# Fitting a nanobody to a PqqD family protein

The surface this nanobody covers is mostly helical, with a short strand and some loop residues along its edges. It mixes hydrophobic side chains with polar and charged ones, and it belongs to a PqqD family protein from Desulfosarcina ovata.

Target sequence: MSNMAAMRKPSSNQLTRTAALDCVPVKNSRVITRRMENGLVRITYPATQNTWFAKLANVFARKAPDRVFVRKLELDHLGTSVWHMIDARQSVQTIIRHFAAAQQLSSREAEVSVTQFLRELGRRGIIGMRQAP

Starting nanobody: QVQLVESGGALVQPGGSLRLSCAASGFTFIISDMRWYRQAPGKEREWVAGMNNNGRKTSYEDSVKGRFTISRDDARNTVYLQMNSLKPEDTAVYYCNVRRFMSYWGQGTQVTVSS

Predicted structure:
Amino acid sequence: MSNMAAMRKPSSNQLTRTAALDCVPVKNSRVITRRMENGLVRITYPATQNTWFAKLANVFARKAPDRVFVRKLELDHLGTSVWHMIDARQSVQTIIRHFAAAQQLSSREAEVSVTQFLRELGRRGIIGMRQAP
Amino acid sequence: QVQLVESGGALVQPGGSLRLSCAASGFTFIISDMRWYRQAPGKEREWVAGMNNNGRKTSYEDSVKGRFTISRDDARNTVYLQMNSLKPEDTAVYYCNVRRFMSYWGQGTQVTVSS
Repeated sequence: MSNMAAMRKPSSNQLTRTAALDCVPVKNSRVITRRMENGLVRITYPATQNTWFAKLANVFARKAPDRVFVRKLELDHLGTSVWHMIDARQSVQTIIRHFAAAQQLSSREAEVSVTQFLRELGRRGIIGMRQAP
Repeated sequence: QVQLVESGGALVQPGGSLRLSCAASGFTFIISDMRWYRQAPGKEREWVAGMNNNGRKTSYEDSVKGRFTISRDDARNTVYLQMNSLKPEDTAVYYCNVRRFMSYWGQGTQVTVSS
């Protein structure tokens, strides 16, 4: 599940594989992308440090605000290909179909790989998911 | 979640040997390119050794060729770096790396070569 404020969290009983595939991934406007000389994408994004020491201090003293770091994420050829398909218009299902065709993969291999990658981007706040209208 | 956990770093005398391990989880190990990097104090992280898909081809940075060997155990989802004939200049934090859509890094393990 994305934490982007524009996205609605469905109930757990309503979230199915099919419903997740109909969502549209959207890039967070606060990330910076750079095309490296080898054609691969590097993403720079804000992240918070959340250590168990900081959590413990927050419980007792409520002193430690979240710290924001800038992190860099380098994509390989496959990640770069999918990144270019995230256009705020294509559903996850459409992206999977195009990726499978481009890489000559089965639908299942493409689905597993692309959804895992998108989930990892979502956990980092790099993308969010919009429900289809 | 993709996780990489390095272990086996230690203080060792020049000429000694050490074997590092990188335990991997949260992804399909057999299709991943696995790599070792190292970072000495005040220096940029540098590539040390790599192993392509299925562990069929290995490659090494020139200064470690013949001394270091990368290997993998698919049953344990683990990559190893066997380091022989260690020198003080091998002192660094050693990192395991995998690229599968994006780069994933472990926390590193400290190797110190000193008398």

Residues are numbered sequentially along each chain, without an antibody numbering scheme. Every structure here, and every gain, loss or tie in binding, is computed rather than measured. Each round mutates the template, meaning the best design so far, and is judged against it.

## Round 1: Ile31Leu

Q: The binder's Ile31, in CDR1, has no lasting contact with the target. What does its isomer leucine do?

A: Predicted binding stays about level, so the template stands. Leu31 finds no steady partner either, although the binder's Met102 gains a contact with target Leu121.

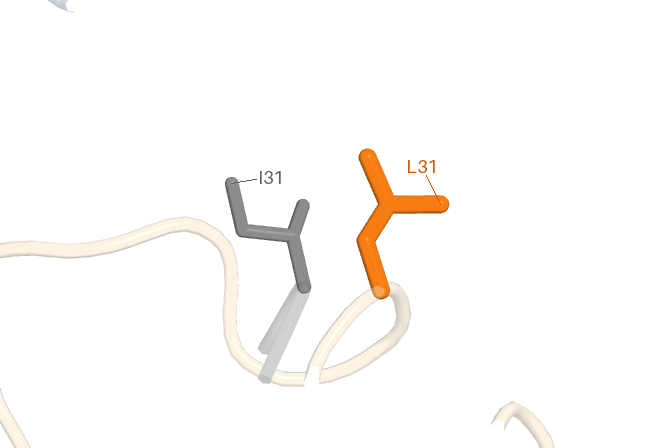
Ile31Leu, with the old side chain gray and the new one orange; target residues, blue in these close-ups, are too distant to appear here. Each close-up shows one of several predicted models, with close polar atoms joined by dashes; the discussion ignores those that don't recur across predictions.

## Round 2: Tyr104Phe

Q: In CDR3, the binder's Tyr104 only grazes target Glu120 and Arg124. What happens without its hydroxyl?

A: The model sees essentially no change in binding, and tyrosine stays. Phe104 rests against target Glu120, suggesting that the hydroxyl is dispensable.

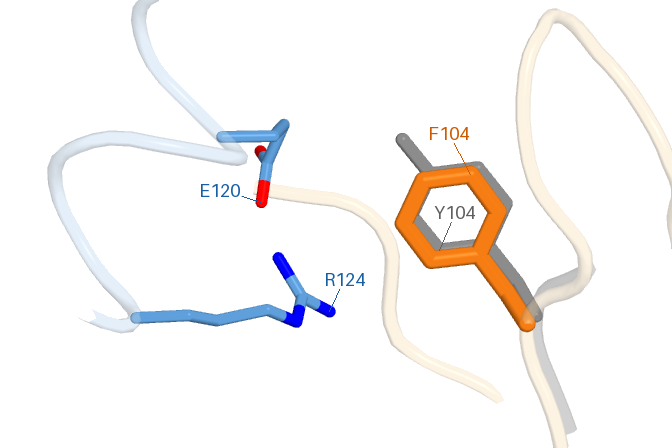
Tyr104Phe beside target Glu120 and Arg124.

## Round 3: Phe101Asn/Met102Trp

Q: The binder's Phe101 sits among target Leu78, Gly79, Val82, Phe99, Ser113 and Phe117, while its backbone hydrogen-bonds to target Asp76. Neighbouring Met102 touches target Leu73, Phe117 and Glu120. How do asparagine and tryptophan fare in these CDR3 positions?

A: The pair is predicted to diminish binding and is dropped. The variant cannot be placed reliably on the target. Lost hydrophobic contact or tryptophan's bulk could be responsible, and this round cannot separate them.

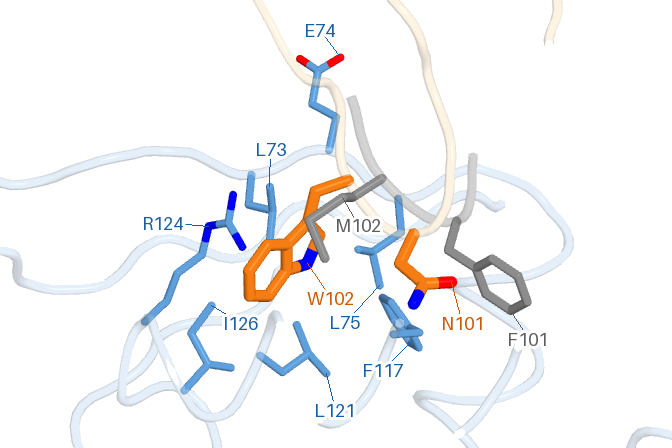
Phe101Asn/Met102Trp laid onto the template's pose, near target Leu73, Phe117 and Leu121.

## Round 4: Arg100Gln

Q: The binder's Arg100, in CDR3, hydrogen-bonds to target Gln116. What follows from a shorter, uncharged glutamine?

A: This is predicted to boost binding, and Gln100 joins the template. It merely brushes target Asp76 and Gln116, so the contacts do not explain the gain. Perhaps a long, charged side chain costs more to accommodate here than its hydrogen bond repays.

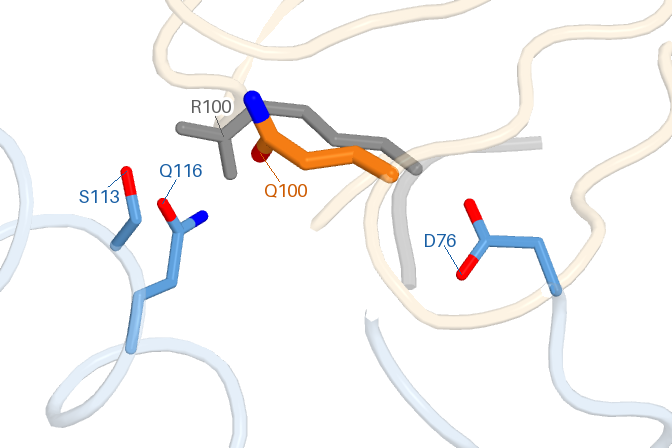
Arg100Gln with target Asp76, Ser113 and Gln116.

## Round 5: Tyr104Gln

Q: The binder's Tyr104 lies lightly against target Glu120 and Arg124. How does a flexible, polar glutamine compare?

A: Predicted binding diminishes sharply, so Tyr104 remains. No dependable pose emerges. Since phenylalanine is tolerated, the ring seems to be what counts, possibly as a support for CDR3.

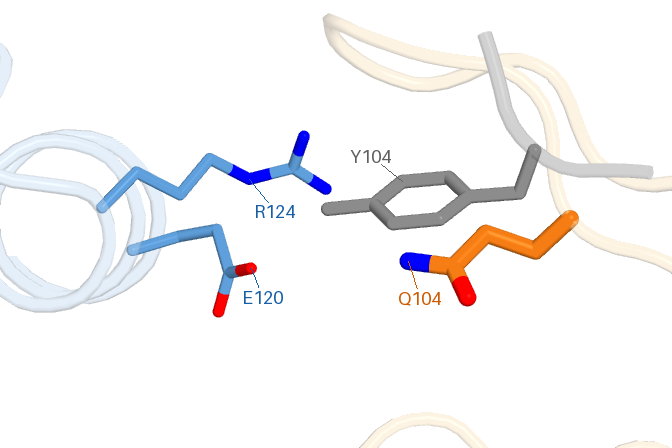
Tyr104Gln near target Glu120 and Arg124.

## Round 6: Asp33Glu/Met34Ser

Q: Neither Asp33 nor Met34, in the binder's CDR1, touches the target consistently. What comes of lengthening the first and making the second small and polar?

A: Together they are predicted to boost binding, and both are carried forward. Neither new residue makes a steady contact. However, the binder's Ile30 now meets target Val112, while its Gly26 loses a backbone hydrogen bond to target Gln116. CDR1 may have settled differently, but neither mutation can be credited alone.

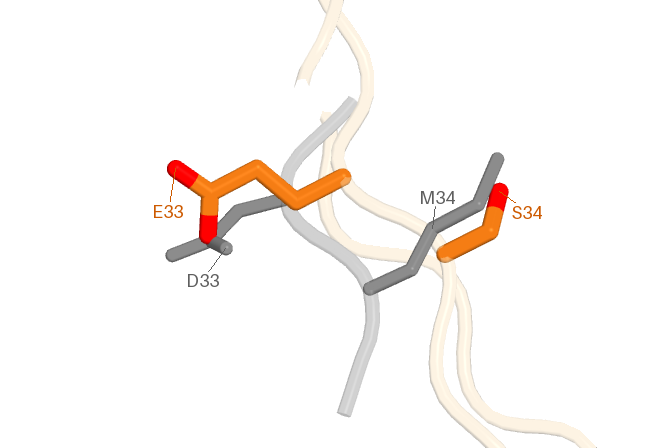
Asp33Glu/Met34Ser, with no target residue close enough to draw.

## Round 7: Tyr104Asn

Q: The binder's Tyr104 still just skims target Glu120 and Arg124. What about asparagine, a shorter amide than glutamine?

A: It is predicted to diminish binding greatly and is set aside. Asn104 has no stable target contact, and the losses spread: the binder's Thr28 gives up a backbone hydrogen bond to target Gln116, its Ile30 leaves target Val112, and its Phe101 leaves target Val114. That fits a ring that helps position the rest of the interface.

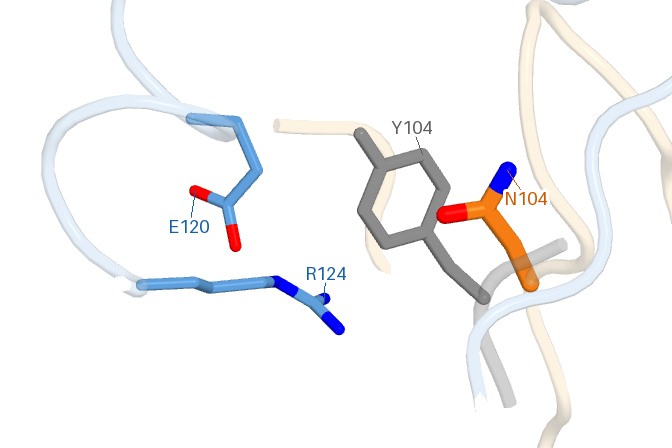
Tyr104Asn alongside target Glu120 and Arg124.

## Round 8: Phe101Ser

Q: The binder's Phe101 fills a largely hydrophobic pocket, which in this template includes target Val114 as well as Leu78, Val82, Phe99 and Phe117. What does serine do there?

A: A steep drop in binding is predicted, and the template keeps Phe101. The model finds no convincing placement. Serine could in principle make the same backbone hydrogen bonds to target Asp76, so the likely problem is an unfilled pocket.

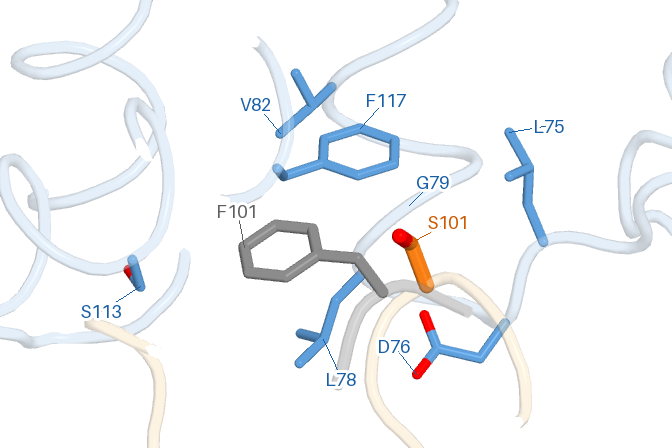
Phe101Ser laid onto the template's pose, among target Asp76, Leu78, Val82 and Phe117.

## Round 9: Arg99Glu

Q: The binder's Arg99, in CDR3, makes glancing contact with target Asp76. What does reversing its charge do?

A: Binding is predicted to hold roughly steady, and Arg99 stays. Glu99 puts a negative charge near the equally negative Asp76 without an evident penalty. Water may screen the pair, leaving charge here with little influence.

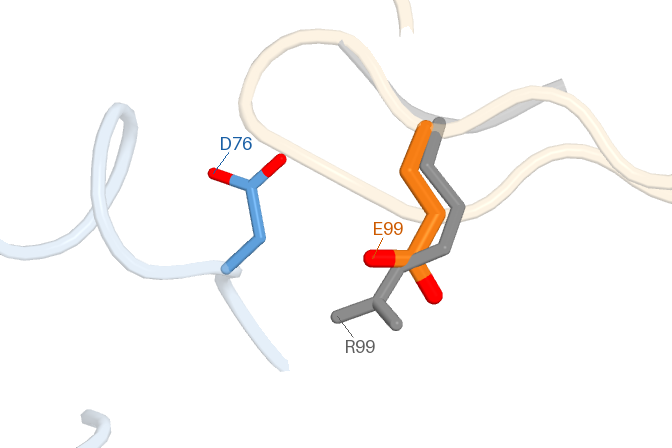
Arg99Glu next to target Asp76.

## Round 10: Ile31Tyr

Q: In the current template, the binder's Ile31 nestles against target Leu78, Phe99 and Leu105. How does tyrosine suit this patch?

A: The swap is predicted to diminish binding and is not kept. Tyr31 trades those hydrophobic contacts for a hydrogen bond to target Glu109. The binder's Ile30 loses target Glu109 and Val112, and its Thr28 loses the bond to target Gln116. In CDR3, Met102 reaches target Leu121 and Ser103 gains a backbone hydrogen bond with target Glu74, apparently too little compensation. The large, polar-tipped ring probably displaces CDR1.

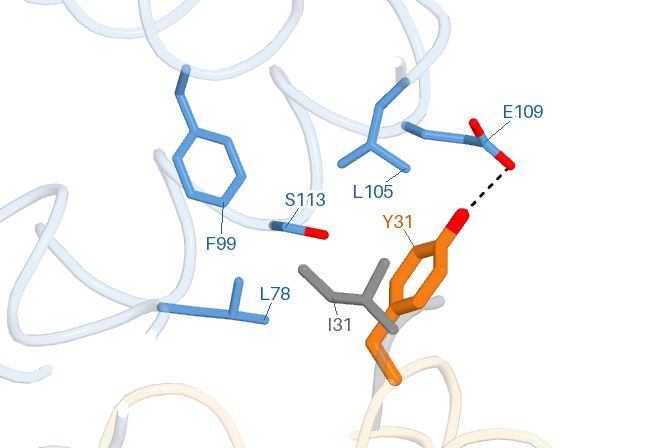
Ile31Tyr with target Leu78, Phe99, Leu105 and Glu109.

## Round 11: Phe101Asn

Q: The binder's Phe101 lies against target Leu78, Val82, Phe117 and their neighbours. What does asparagine do here with Met102 left intact?

A: Modelled binding diminishes drastically, leaving the template unchanged. Again no trustworthy pose appears. This mutation is damaging even without the tryptophan of round 3, probably because a small amide cannot cover the pocket's nonpolar walls.

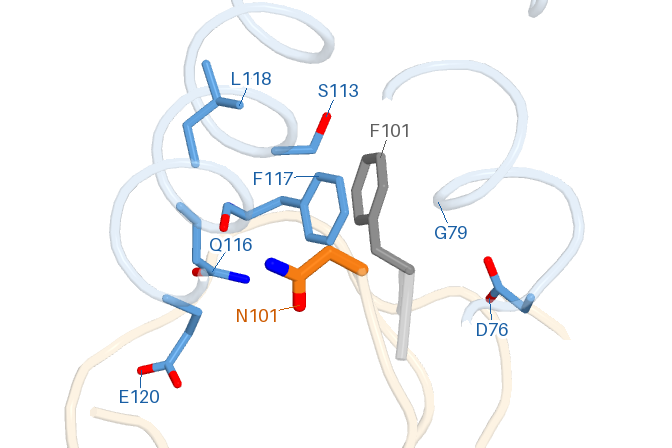
Phe101Asn laid onto the template's pose, near target Asp76, Gly79, Ser113 and Phe117.

## Round 12: Ile31Leu

Q: The binder's Ile31 now touches target Leu78, Phe99 and Leu105, as it did not in round 1. How does leucine do in this setting?

A: This time it is predicted to boost binding, and Leu31 enters the template. It keeps those partners and adds target Gln103, while the binder's Ile30 gains target Leu105. Leucine branches farther from the backbone, which may fit the patch better. The contrast with round 1 suggests that this shape matters only once the carried mutations bring the position against the target.

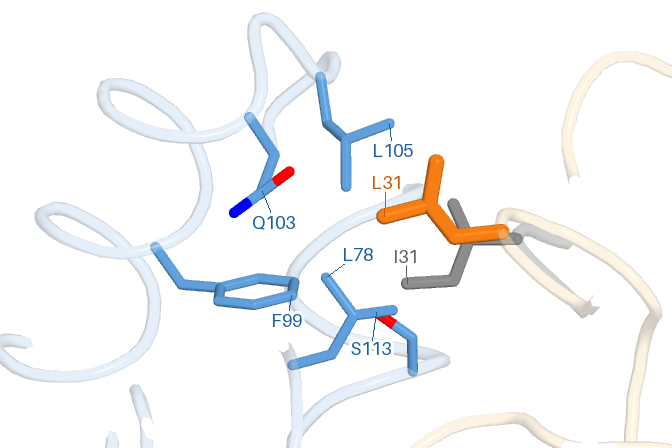
Ile31Leu among target Leu78, Phe99, Gln103 and Leu105.

## Round 13: Lys57Ser/Gln100Arg

Q: The binder's Lys57, in CDR2, has no regular target contact, and its Gln100 only brushes target Asp76 and Gln116. What happens with serine at 57 and arginine back at 100?

A: The combination is predicted to diminish binding, so neither is adopted. Ser57 stays clear of the target, while Arg100 leans on and hydrogen-bonds to target Ser113. The binder's Gly26 regains its bond to target Gln116, but its Phe27 loses that residue, and its Ile30 loses target Leu105 and Val112. Round 4 makes arginine the likelier cause, though serine is not tested alone.

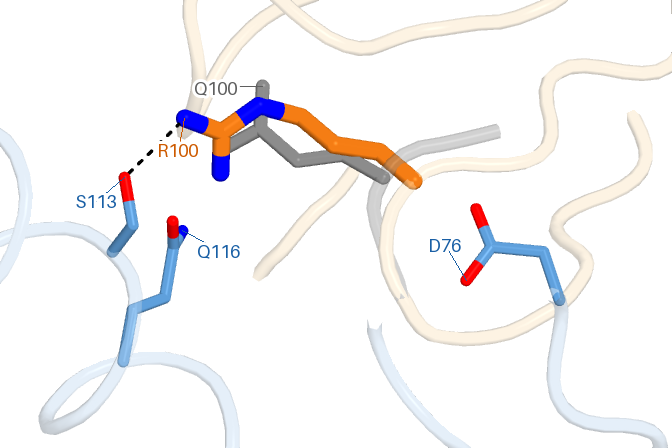
Gln100Arg with target Asp76, Ser113 and Gln116.

## Round 14: Phe27Leu/Leu31Phe

Q: In CDR1, the binder's Phe27 rests on target Gln116, and its Leu31 on target Leu78, Phe99, Gln103 and Leu105. What if the two exchange side chains?

A: Predicted binding diminishes, and the template is retained. Leu27 scarcely reaches target Gln116. Phe31 keeps target Leu78 and Leu105 but trades Phe99 and Gln103 for Glu109 and Ser113, and the binder's Ile30 loses target Leu105 and Val112. The CDR3 gains of round 10 recur, along with a hydrogen bond from binder Gln100 to target Gln116. A ring at 31 may again crowd CDR1, but Leu27 could share the blame.

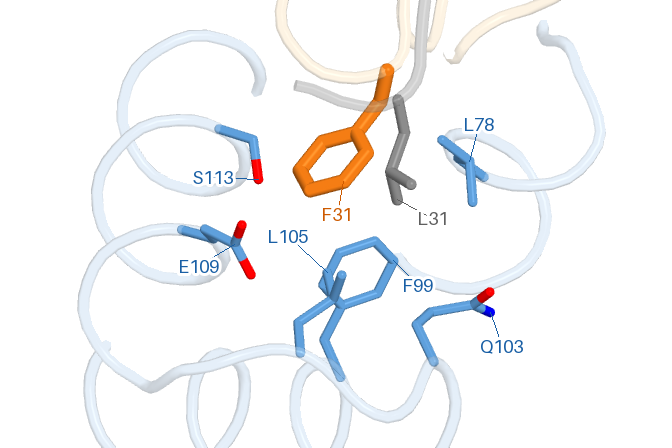
Leu31Phe with target Leu78, Phe99, Leu105, Glu109 and Ser113.

## Round 15: Phe101Asp

Q: The binder's Phe101 occupies its pocket while its backbone bonds to target Asp76. How does a negatively charged aspartate fare?

A: Aspartate is predicted to diminish binding severely, and Phe101 stays. The pose cannot be established with confidence. Burying a charge is probably costly, but neutral serine and asparagine also fail, so the missing hydrophobic ring is the simplest shared explanation.

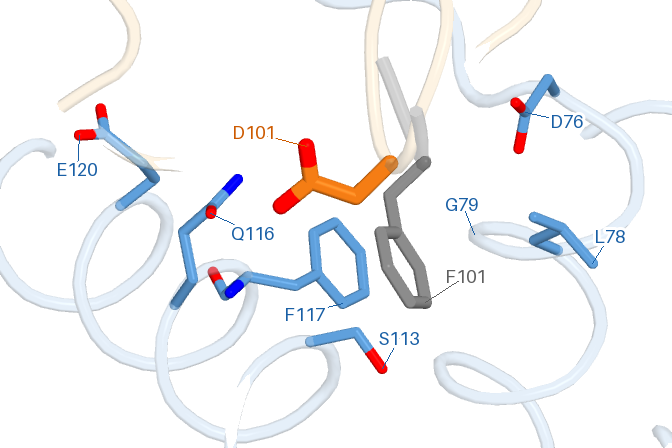
Phe101Asp laid onto the template's pose, near target Asp76, Leu78, Phe117 and Glu120.

## The resulting design

The best design comes from round 12 and carries Ile31Leu/Asp33Glu/Met34Ser/Arg100Gln. Together these are predicted to boost binding greatly over the start, although the modelled interface is only moderately confident.

Final nanobody: QVQLVESGGALVQPGGSLRLSCAASGFTFILSESRWYRQAPGKEREWVAGMNNNGRKTSYEDSVKGRFTISRDDARNTVYLQMNSLKPEDTAVYYCNVRQFMSYWGQGTQVTVSS

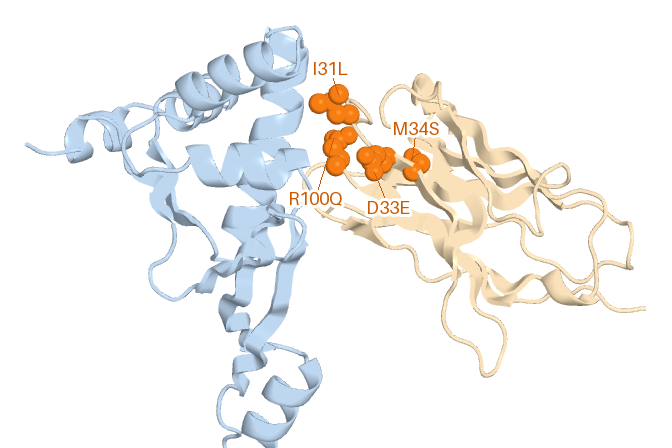
The whole final complex, with the target pale blue, the binder pale orange and the mutated side chains as orange spheres.

## What this target wants

The predictions favor an interface built around the binder's Phe101, its ring in the pocket lined by target Leu78, Val82, Phe99 and Phe117 and its backbone bonded to target Asp76. Beside it, binder Met102 covers target Leu73, Phe117 and Glu120. Binder position 104 does best with an aromatic ring, despite little direct contact.

In CDR1, they favor medium-sized aliphatic side chains: Leu31 against target Leu78, Phe99, Gln103 and Leu105, and Ile30 against target Leu105 and Val112. Binder Glu33 and Ser34 help as a pair, apparently indirectly. Glutamine is preferred to arginine at binder position 100, while charge at 99 matters little.

In the binder, the predictions argue against small polar or charged residues at 101, amides at 104 and, less firmly, bulky rings at 31. They also discourage trading hydrophobic fit for extra hydrogen bonds.